A minibinder and its variants against a DUF551 domain-containing protein

The starting design is a 92-residue helical minibinder that rests mainly its first, third and fourth helices against a DUF551 domain-containing protein from Eubacteriales. All structures and outcomes here reflect how a computational model sees the interface, and none comes from an experiment.

Target sequence, possibly one domain of the protein: MMERLTHPRSSGIKTGYWSPNKKEELISRLAEYEDTGLTPQEIYSLKAGTIIKAMGREWIPVDERLPENPDEIVLVQVSGRPAKNIELIDACQLAQYDPKEGWILEMYPYWEDAHPVAWMTLPEGYKVK

Starting binder: SKEEDEKFERLARRRMRRLRGRLPTEEELAELKRRFKMYAAQFRAKGHGKDEARALAFNKAFIEFQEENPVELSPLLEMLMEQSKRLVAAAQ

Structure prediction before any mutation:
């Protein structure tokens, strides 16, 4: 587990900076992240894809078939710009498909132009105890 | 406004089914709606577009619901909740 170098602030005038004695470490870590060429959103999408693959499930292309139950929440793979400063690239999102309303994404429920390319069912029987 | 209320209620019921396997109570729905309207106005005041502000507000209301009424989530749901938190934090 990687040690945190930054701390979120709940109040105050300044945000997010660390003490100067950690400056070189902070810069080096930021450079490592930038060298990946990935945004934080892309990293989260890759993590979800890895978890799904470990579960042994396969993506269903939307041009092959669509979810039959409009009340079923499914996982989708989607790209696009749901907001001015946010770009999704092959992102894993939760969604529903309704023949009348189309795709409705969990995190971007008011994004009307979302066009997932693939979907899969969520794991059967997974429940909180 | 009636259409907006109906859309919020549809989306909230879908979200609650995911988080709890049930529909929200009338009390839960009313509190979520109150927070949604408050946060949507706040995000609009910060310059966010209408649909973006609504999405951020919707996600923030449910983040707070989960924090105030914690249940154990699957690893997938935990990851998606964390994505939602980062999205909202980045927009504030």
């Amino acid at each position: 587990m990687m040690e945190r170098l930054t701390h979120p602030r709940s109040s105050g005038i300044k945000t997010g900076y660390w003490s100067p004695n950690k400056k070189e470490e902070l810069i080096s870590r930021l450079a490592e992240y930038e060298d990946t060429g990935l945004t934080p959103q892309e990293i989260y999408s890759l993590k979800a894809g890895t978890i799904i693959k470990a579960m042994g499930r396969e993506w269903i292309p939307v041009d092959e078939r669509l979810p039959e139950n409009p009340d079923e929440i499914v996982l989708v793979q989607v790209s696009g710009r749901p907001a001015k400063n946010i770009e999704l690239i092959d992102a894993c999102q939760l969604a529903q498909y309704d023949p009348k309303e189309g795709w409705i994404l969990e995190m971007y429920p008011y994004w009307e132009d979302a066009h997932p390319v693939a979907w899969m069912t969520l794991p059967e029987g997974y429940k909180v105890k | 406004s009636k259409e907006e209320d109906e859309k919020f209620e549809r989306l909230a019921r879908r979200r609650m089914r995911r988080l709890r396997g049930r529909l929200p109570t009338e009390e839960e729905l009313a509190e979520l709606k109150r927070r949604f309207k408050m946060y949507a106005a706040q995000f609009r005041a910060k310059g966010h577009g209408k649909d973006e502000a609504r999405a951020l507000a919707f996600n923030k209301a449910f983040i707070e619901f989960q924090e105030e009424n914690p249940v154990e989530l699957s690893p997938l749901l935990e990851m998606l909740m964390e994505q939602s938190k980062r999205l909202v934090a980045a927009a504030q």

Much of the binder gathers around the target loop running from Glu106 through Met107, Tyr108 and Pro109 to Tyr110. Helix 1 offers a row of arginines to the target's acidic Asp98, Glu101 and Glu106. Helix 3 lies along the loop, helix 2 reaches Tyr110, and helix 4 covers the target's Met107, Leu94 and Tyr44. This design is the current lead until a variant improves on it.

1. K7G/Q83I changes two separate parts of the binder: Lys7 in helix 1 lies against target Tyr110, and Gln83 in helix 4 against target Tyr44 and Met107. The variant underperforms in silico and cannot be placed reliably on the target. Glycine removes a side chain and may loosen the helix, while isoleucine substitutes a branched hydrocarbon for an amide, so either could be responsible.

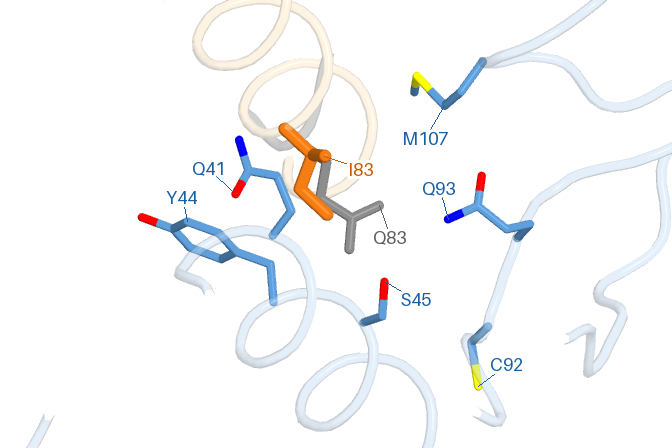
The Q83I site, with the old side chain in gray, the new one in orange, and target residues including Tyr44 and Met107 in blue. Each close-up shows one of several predicted models, with close polar atoms joined by dashes; the text counts only contacts that most of the models share.

2. S84Q lengthens a small helix 4 residue that touches target Met107. The computed result is essentially unchanged, and the starting design stays. Gln84 only grazes target Glu106, so the extra reach seems to find no useful partner in this setting.

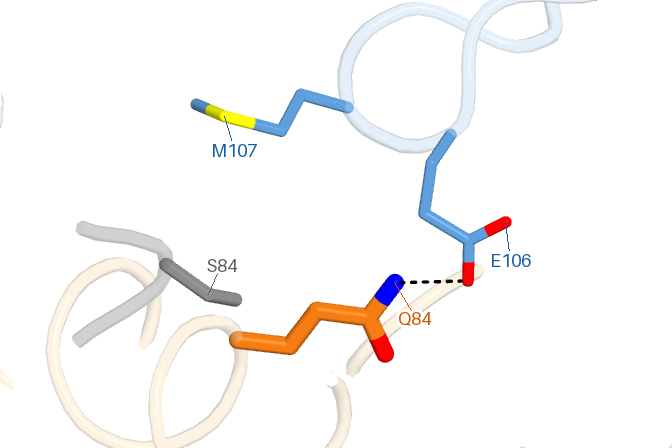
S84Q beside target Glu106 and Met107.

3. R15G/N59I replaces two residues that engage the target's backbone. Binder Arg15 hydrogen-bonds to the main chain of target Glu106 and forms a salt bridge with its side chain, while binder Asn59 touches target Met107 and bonds to its main chain. The pair is a predicted loss, with no dependable binding geometry. Neither new side chain can form a hydrogen bond, a plausible cause, though their effects cannot be separated.

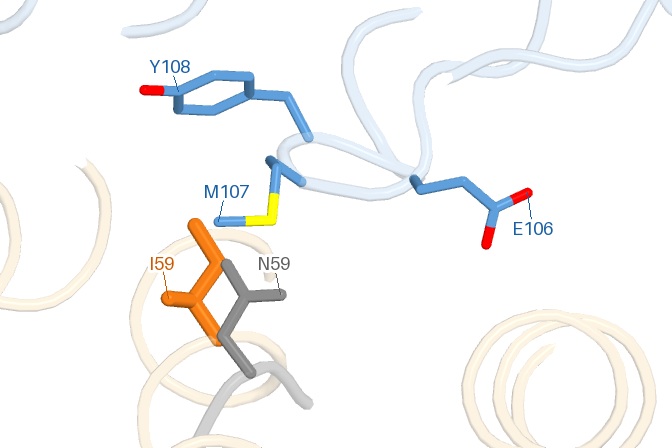
N59I with target Glu106, Met107 and Tyr108.

4. R54F puts an aromatic ring in helix 3, where Arg54 leans on target Tyr110. This is computed to be unfavorable, and the binder's position becomes uncertain. A ring next to a tyrosine looks reasonable, but the site may need arginine's flexibility or charge.

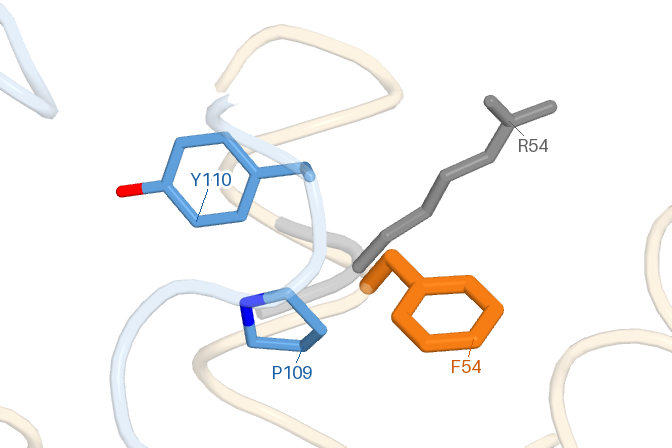
R54F near target Pro109 and Tyr110.

5. N59Y enlarges the binder residue that bonds to the backbone of target Met107. The prediction is level with the current lead, and the replacement is not kept. Tyr59 bonds to the backbone of both Glu106 and Met107 on the target, but the binder shifts, and its Arg15 and Arg18 give up some contact with Glu106. The gains and losses probably cancel.

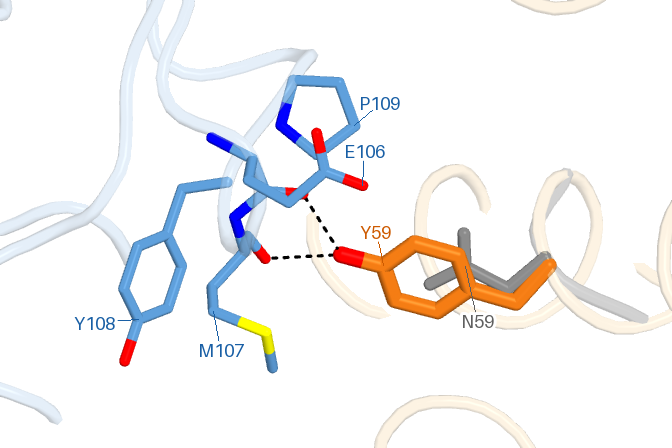
N59Y along target Glu106 to Pro109, with the old binder superimposed on the new pose.

6. A55S adds a hydroxyl to a helix 3 alanine that only skims the target loop from Met107 to Tyr110. The predicted gain is large, and this becomes the current lead. Ser55 nestles against target Tyr108 and Pro109 and hydrogen-bonds to the backbone of Tyr110. The binder also resettles: its Arg14 gains a bond to the backbone of target Pro70, while its Arg86 leaves target Tyr44. Serine appears small enough to fit against the loop while satisfying a backbone group that a methyl cannot.

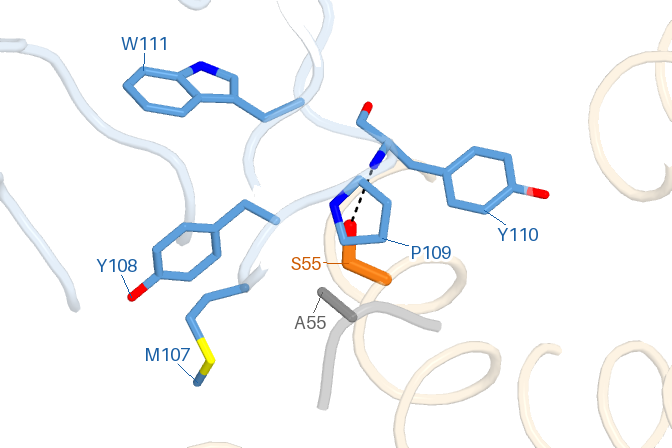
A55S facing the target loop from Met107 to Trp111.

7. S55M exchanges that serine, with its bond to target Tyr110, for a longer, nonpolar side chain. It underperforms badly in silico. Met55 still touches target Tyr108 and Pro109, but the hydrogen bond is gone and binder Asp51 loses contact with Tyr110. Both the missing hydroxyl and the added bulk probably matter.

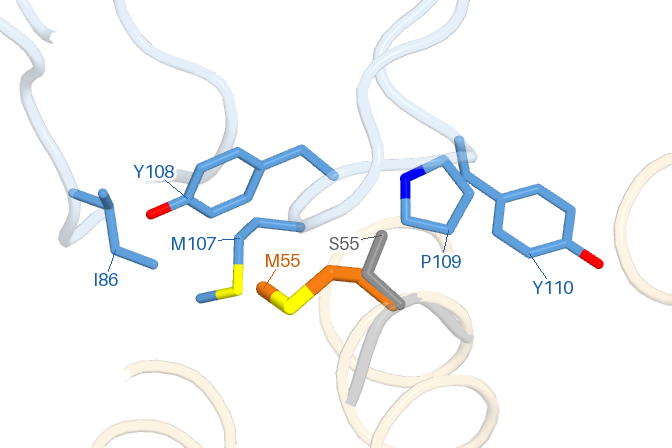
S55M with target Ile86 and Met107 to Tyr110, the old binder overlaid on the new pose.

8. L80I/S84Q alters successive turns of helix 4, where Leu80 meets target Leu94 and Glu106, and Ser84 meets target Met107. The variant outperforms the current lead in silico, and both replacements are carried forward. Ile80 keeps the same partners, while Gln84 touches Met107 and bonds to the backbone of Glu106. That bond may explain the gain, but S84Q alone did not form it in the starting design. It could depend on Ile80 or on the shift that came with Ser55, so neither replacement earns sole credit.

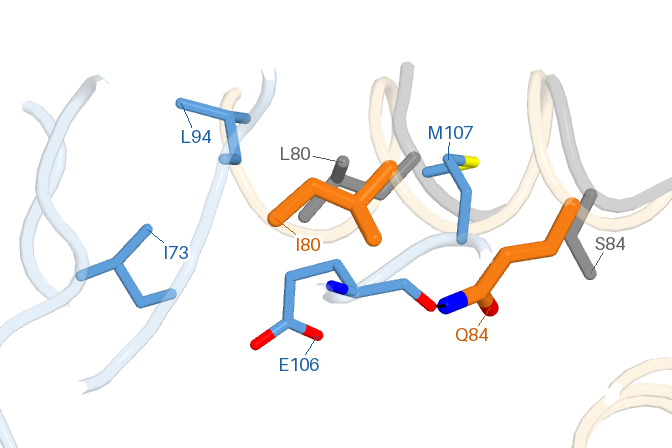
L80I/S84Q against target Ile73, Leu94, Glu106 and Met107.

9. S55M/N59R puts long side chains at the two helix 3 positions that bond to the backbone of target Tyr110 and Met107. A large predicted loss follows, and no trustworthy arrangement of the complex emerges. S55M was already very costly alone and may account for this, leaving the effect of Arg59 unknown.

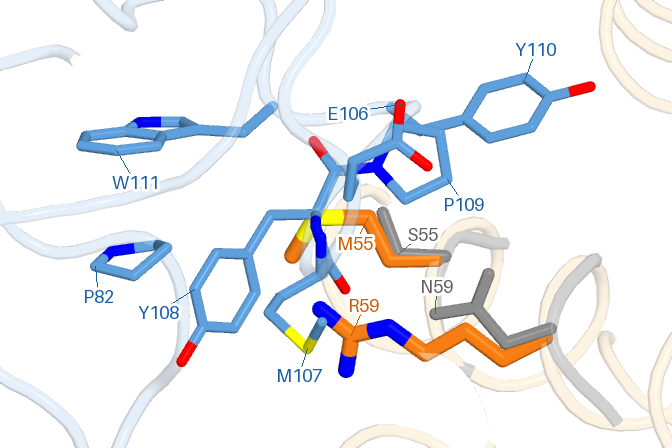
S55M/N59R laid onto the earlier design's pose, with target Pro82 and Glu106 to Trp111.

10. R17L/E52Q removes two binder charges: Arg17 forms a salt bridge with target Asp71, and Glu52 rests on target Ala83. The computed outcome hardly moves, so neither is retained. Leu17 scarcely reaches Asp71, Gln52 touches target Tyr108 as well as Ala83, and binder Asn59 adds a bond to the backbone of target Glu106. Either the salt bridge contributes little or the new contacts offset its loss.

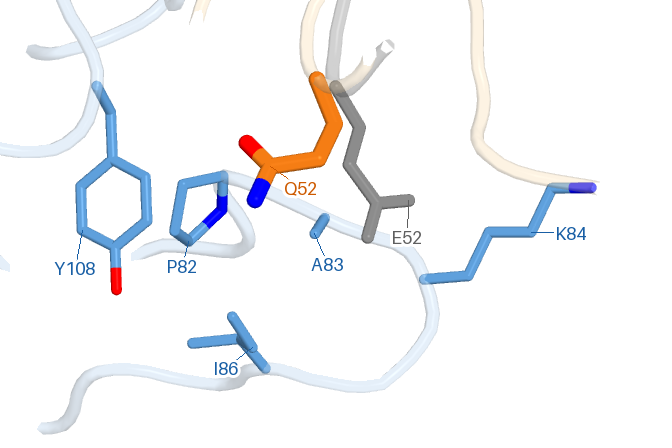
E52Q among target residues including Ala83 and Tyr108.

11. F36L trims the helix 2 phenylalanine that presses on target Tyr110. The replacement is computed to be unfavorable. Leu36 makes only marginal contact with the tyrosine, and a new contact between binder Leu11 and target Pro109 does not compensate. The larger ring is probably needed to span the distance from helix 2.

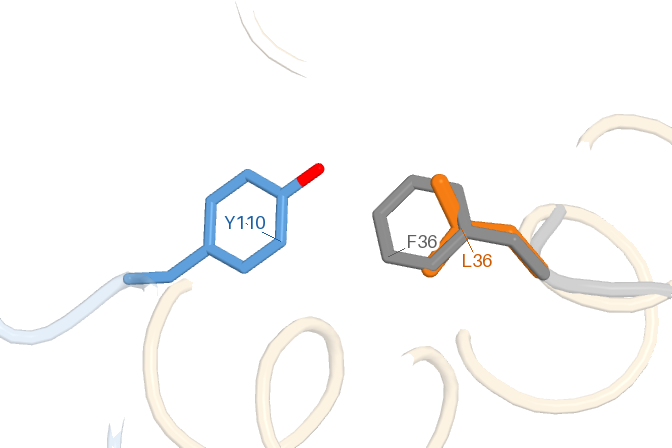
F36L and target Tyr110, with the old binder superimposed on the new pose.

12. R18Q shortens and neutralizes a helix 1 residue that touches target Ile73 and forms a salt bridge with target Glu106. The result is a predicted gain, and Gln18 joins the current lead. It makes a hydrogen bond to Glu106 in place of the ion pair. With several binder arginines nearby, a neutral amide may relieve charge crowding while still engaging the carboxylate.

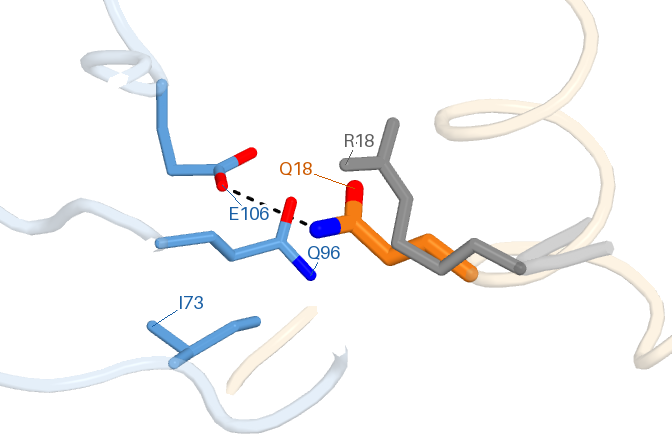
R18Q with target Ile73, Gln96 and Glu106.

13. E52G strips away the helix 3 side chain that lies on target Ala83. In silico it is a draw, and the current lead stands. Gly52 just brushes target Pro82 and Ala83, while helix 1 picks up contacts elsewhere. Together with variant 10, this suggests that the glutamate is dispensable.

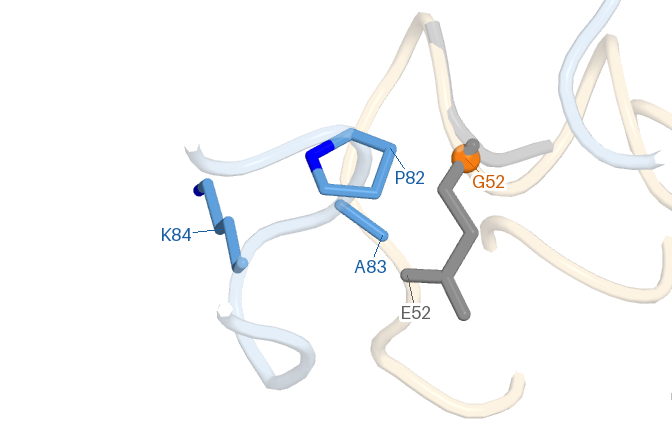
E52G next to target Pro82, Ala83 and Lys84.

14. R17N/S55L replaces the arginine paired with target Asp71 and the serine bonded to target Tyr110. The variant is computed to be strongly unfavorable, and its placement on the target is unresolved. Leu55 is the likelier cause, since methionine fared poorly there and variant 10 tolerated losing Arg17, but neither replacement is tested alone.

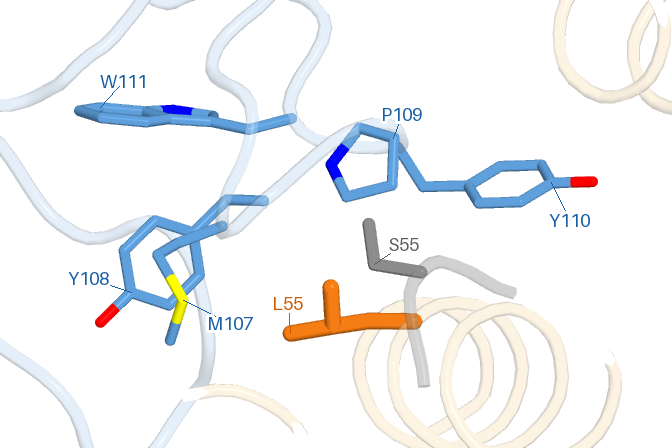
S55L beside target Met107 to Trp111.

15. F8L changes a helix 1 residue at the very edge of contact with target Tyr110. No appreciable difference is predicted, and Phe8 stays. Leu8 is similarly peripheral, which may be why the same exchange matters at binder position 36 and not here.

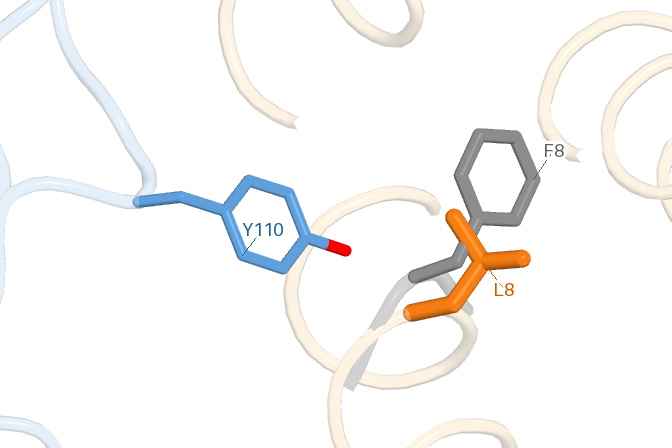
F8L and target Tyr110.

16. K7I makes the helix 1 residue lying on target Tyr110 hydrophobic. It performs on a par with the current lead in silico and is not adopted. Ile7 preserves the contact, suggesting that lysine's charge is unnecessary there. Binder Arg14 also gains a salt bridge to target Glu101, but the contacts do not explain why this brings no benefit.

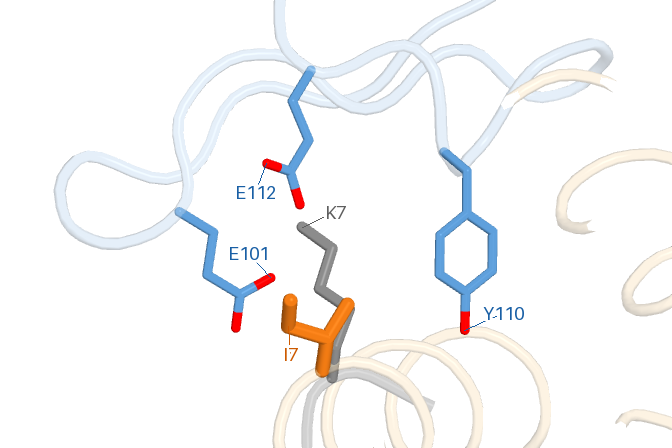
K7I with target Glu101, Tyr110 and Glu112.

17. L87M offers a more flexible side chain where helix 4 covers target Met107 and Tyr108. The prediction is neutral, so Leu87 remains. Met87 meets the same two residues, and either hydrophobic shape seems adequate.

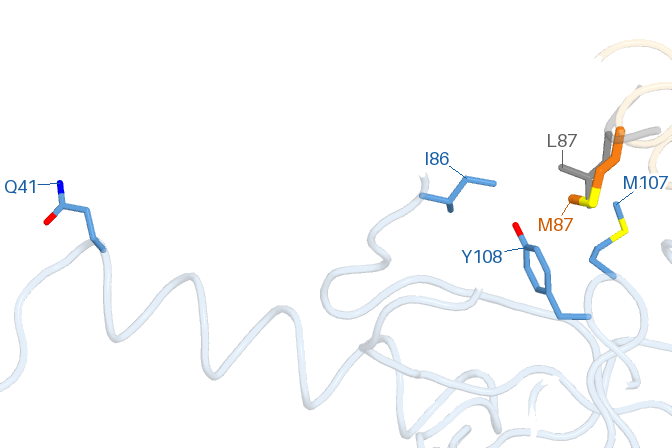
L87M near target Gln41, Ile86, Met107 and Tyr108.

The best design overall is variant 12, which carries R18Q/A55S/L80I/S84Q and outperforms the starting design by a wide margin in silico. Its interface is predicted with confidence.

Final binder: SKEEDEKFERLARRRMRQLRGRLPTEEELAELKRRFKMYAAQFRAKGHGKDEARSLAFNKAFIEFQEENPVELSPLLEMIMEQQKRLVAAAQ

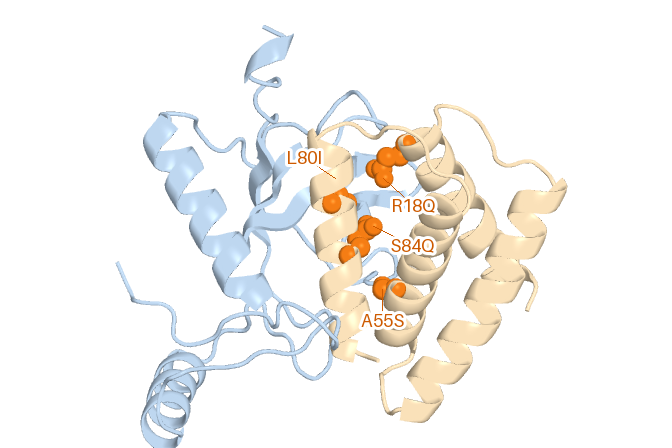
The whole final complex, with the target in pale blue, the binder in pale orange, and side chains that differ from the start as orange spheres.

The predictions favor a binder that hydrogen-bonds to the backbone of the target's Glu106 to Tyr110 loop while enclosing its side chains. The clearest preference is for a small, polar serine at binder position 55, accompanied by backbone bonds from Arg15, Asn59 and Gln84. Around target Tyr110, the favored binder residues are an aromatic Phe36 and a long, flexible Arg54. On helix 4, Ile80 is favored together with Gln84, and either leucine or methionine at position 87 covers target Met107 and Tyr108. Helix 1 meets the target's acidic residues with arginines, although neutral glutamine is preferred at position 18.

Binder positions 8 and 52 appear tolerant, and position 7 accepts isoleucine. The predictions argue most strongly against bulky nonpolar residues at position 55, and also against leucine at 36 and phenylalanine at 54. Both variants that pair a helix 1 glycine with an isoleucine in place of an interface amide are disfavored too, though the cost of each replacement remains unresolved.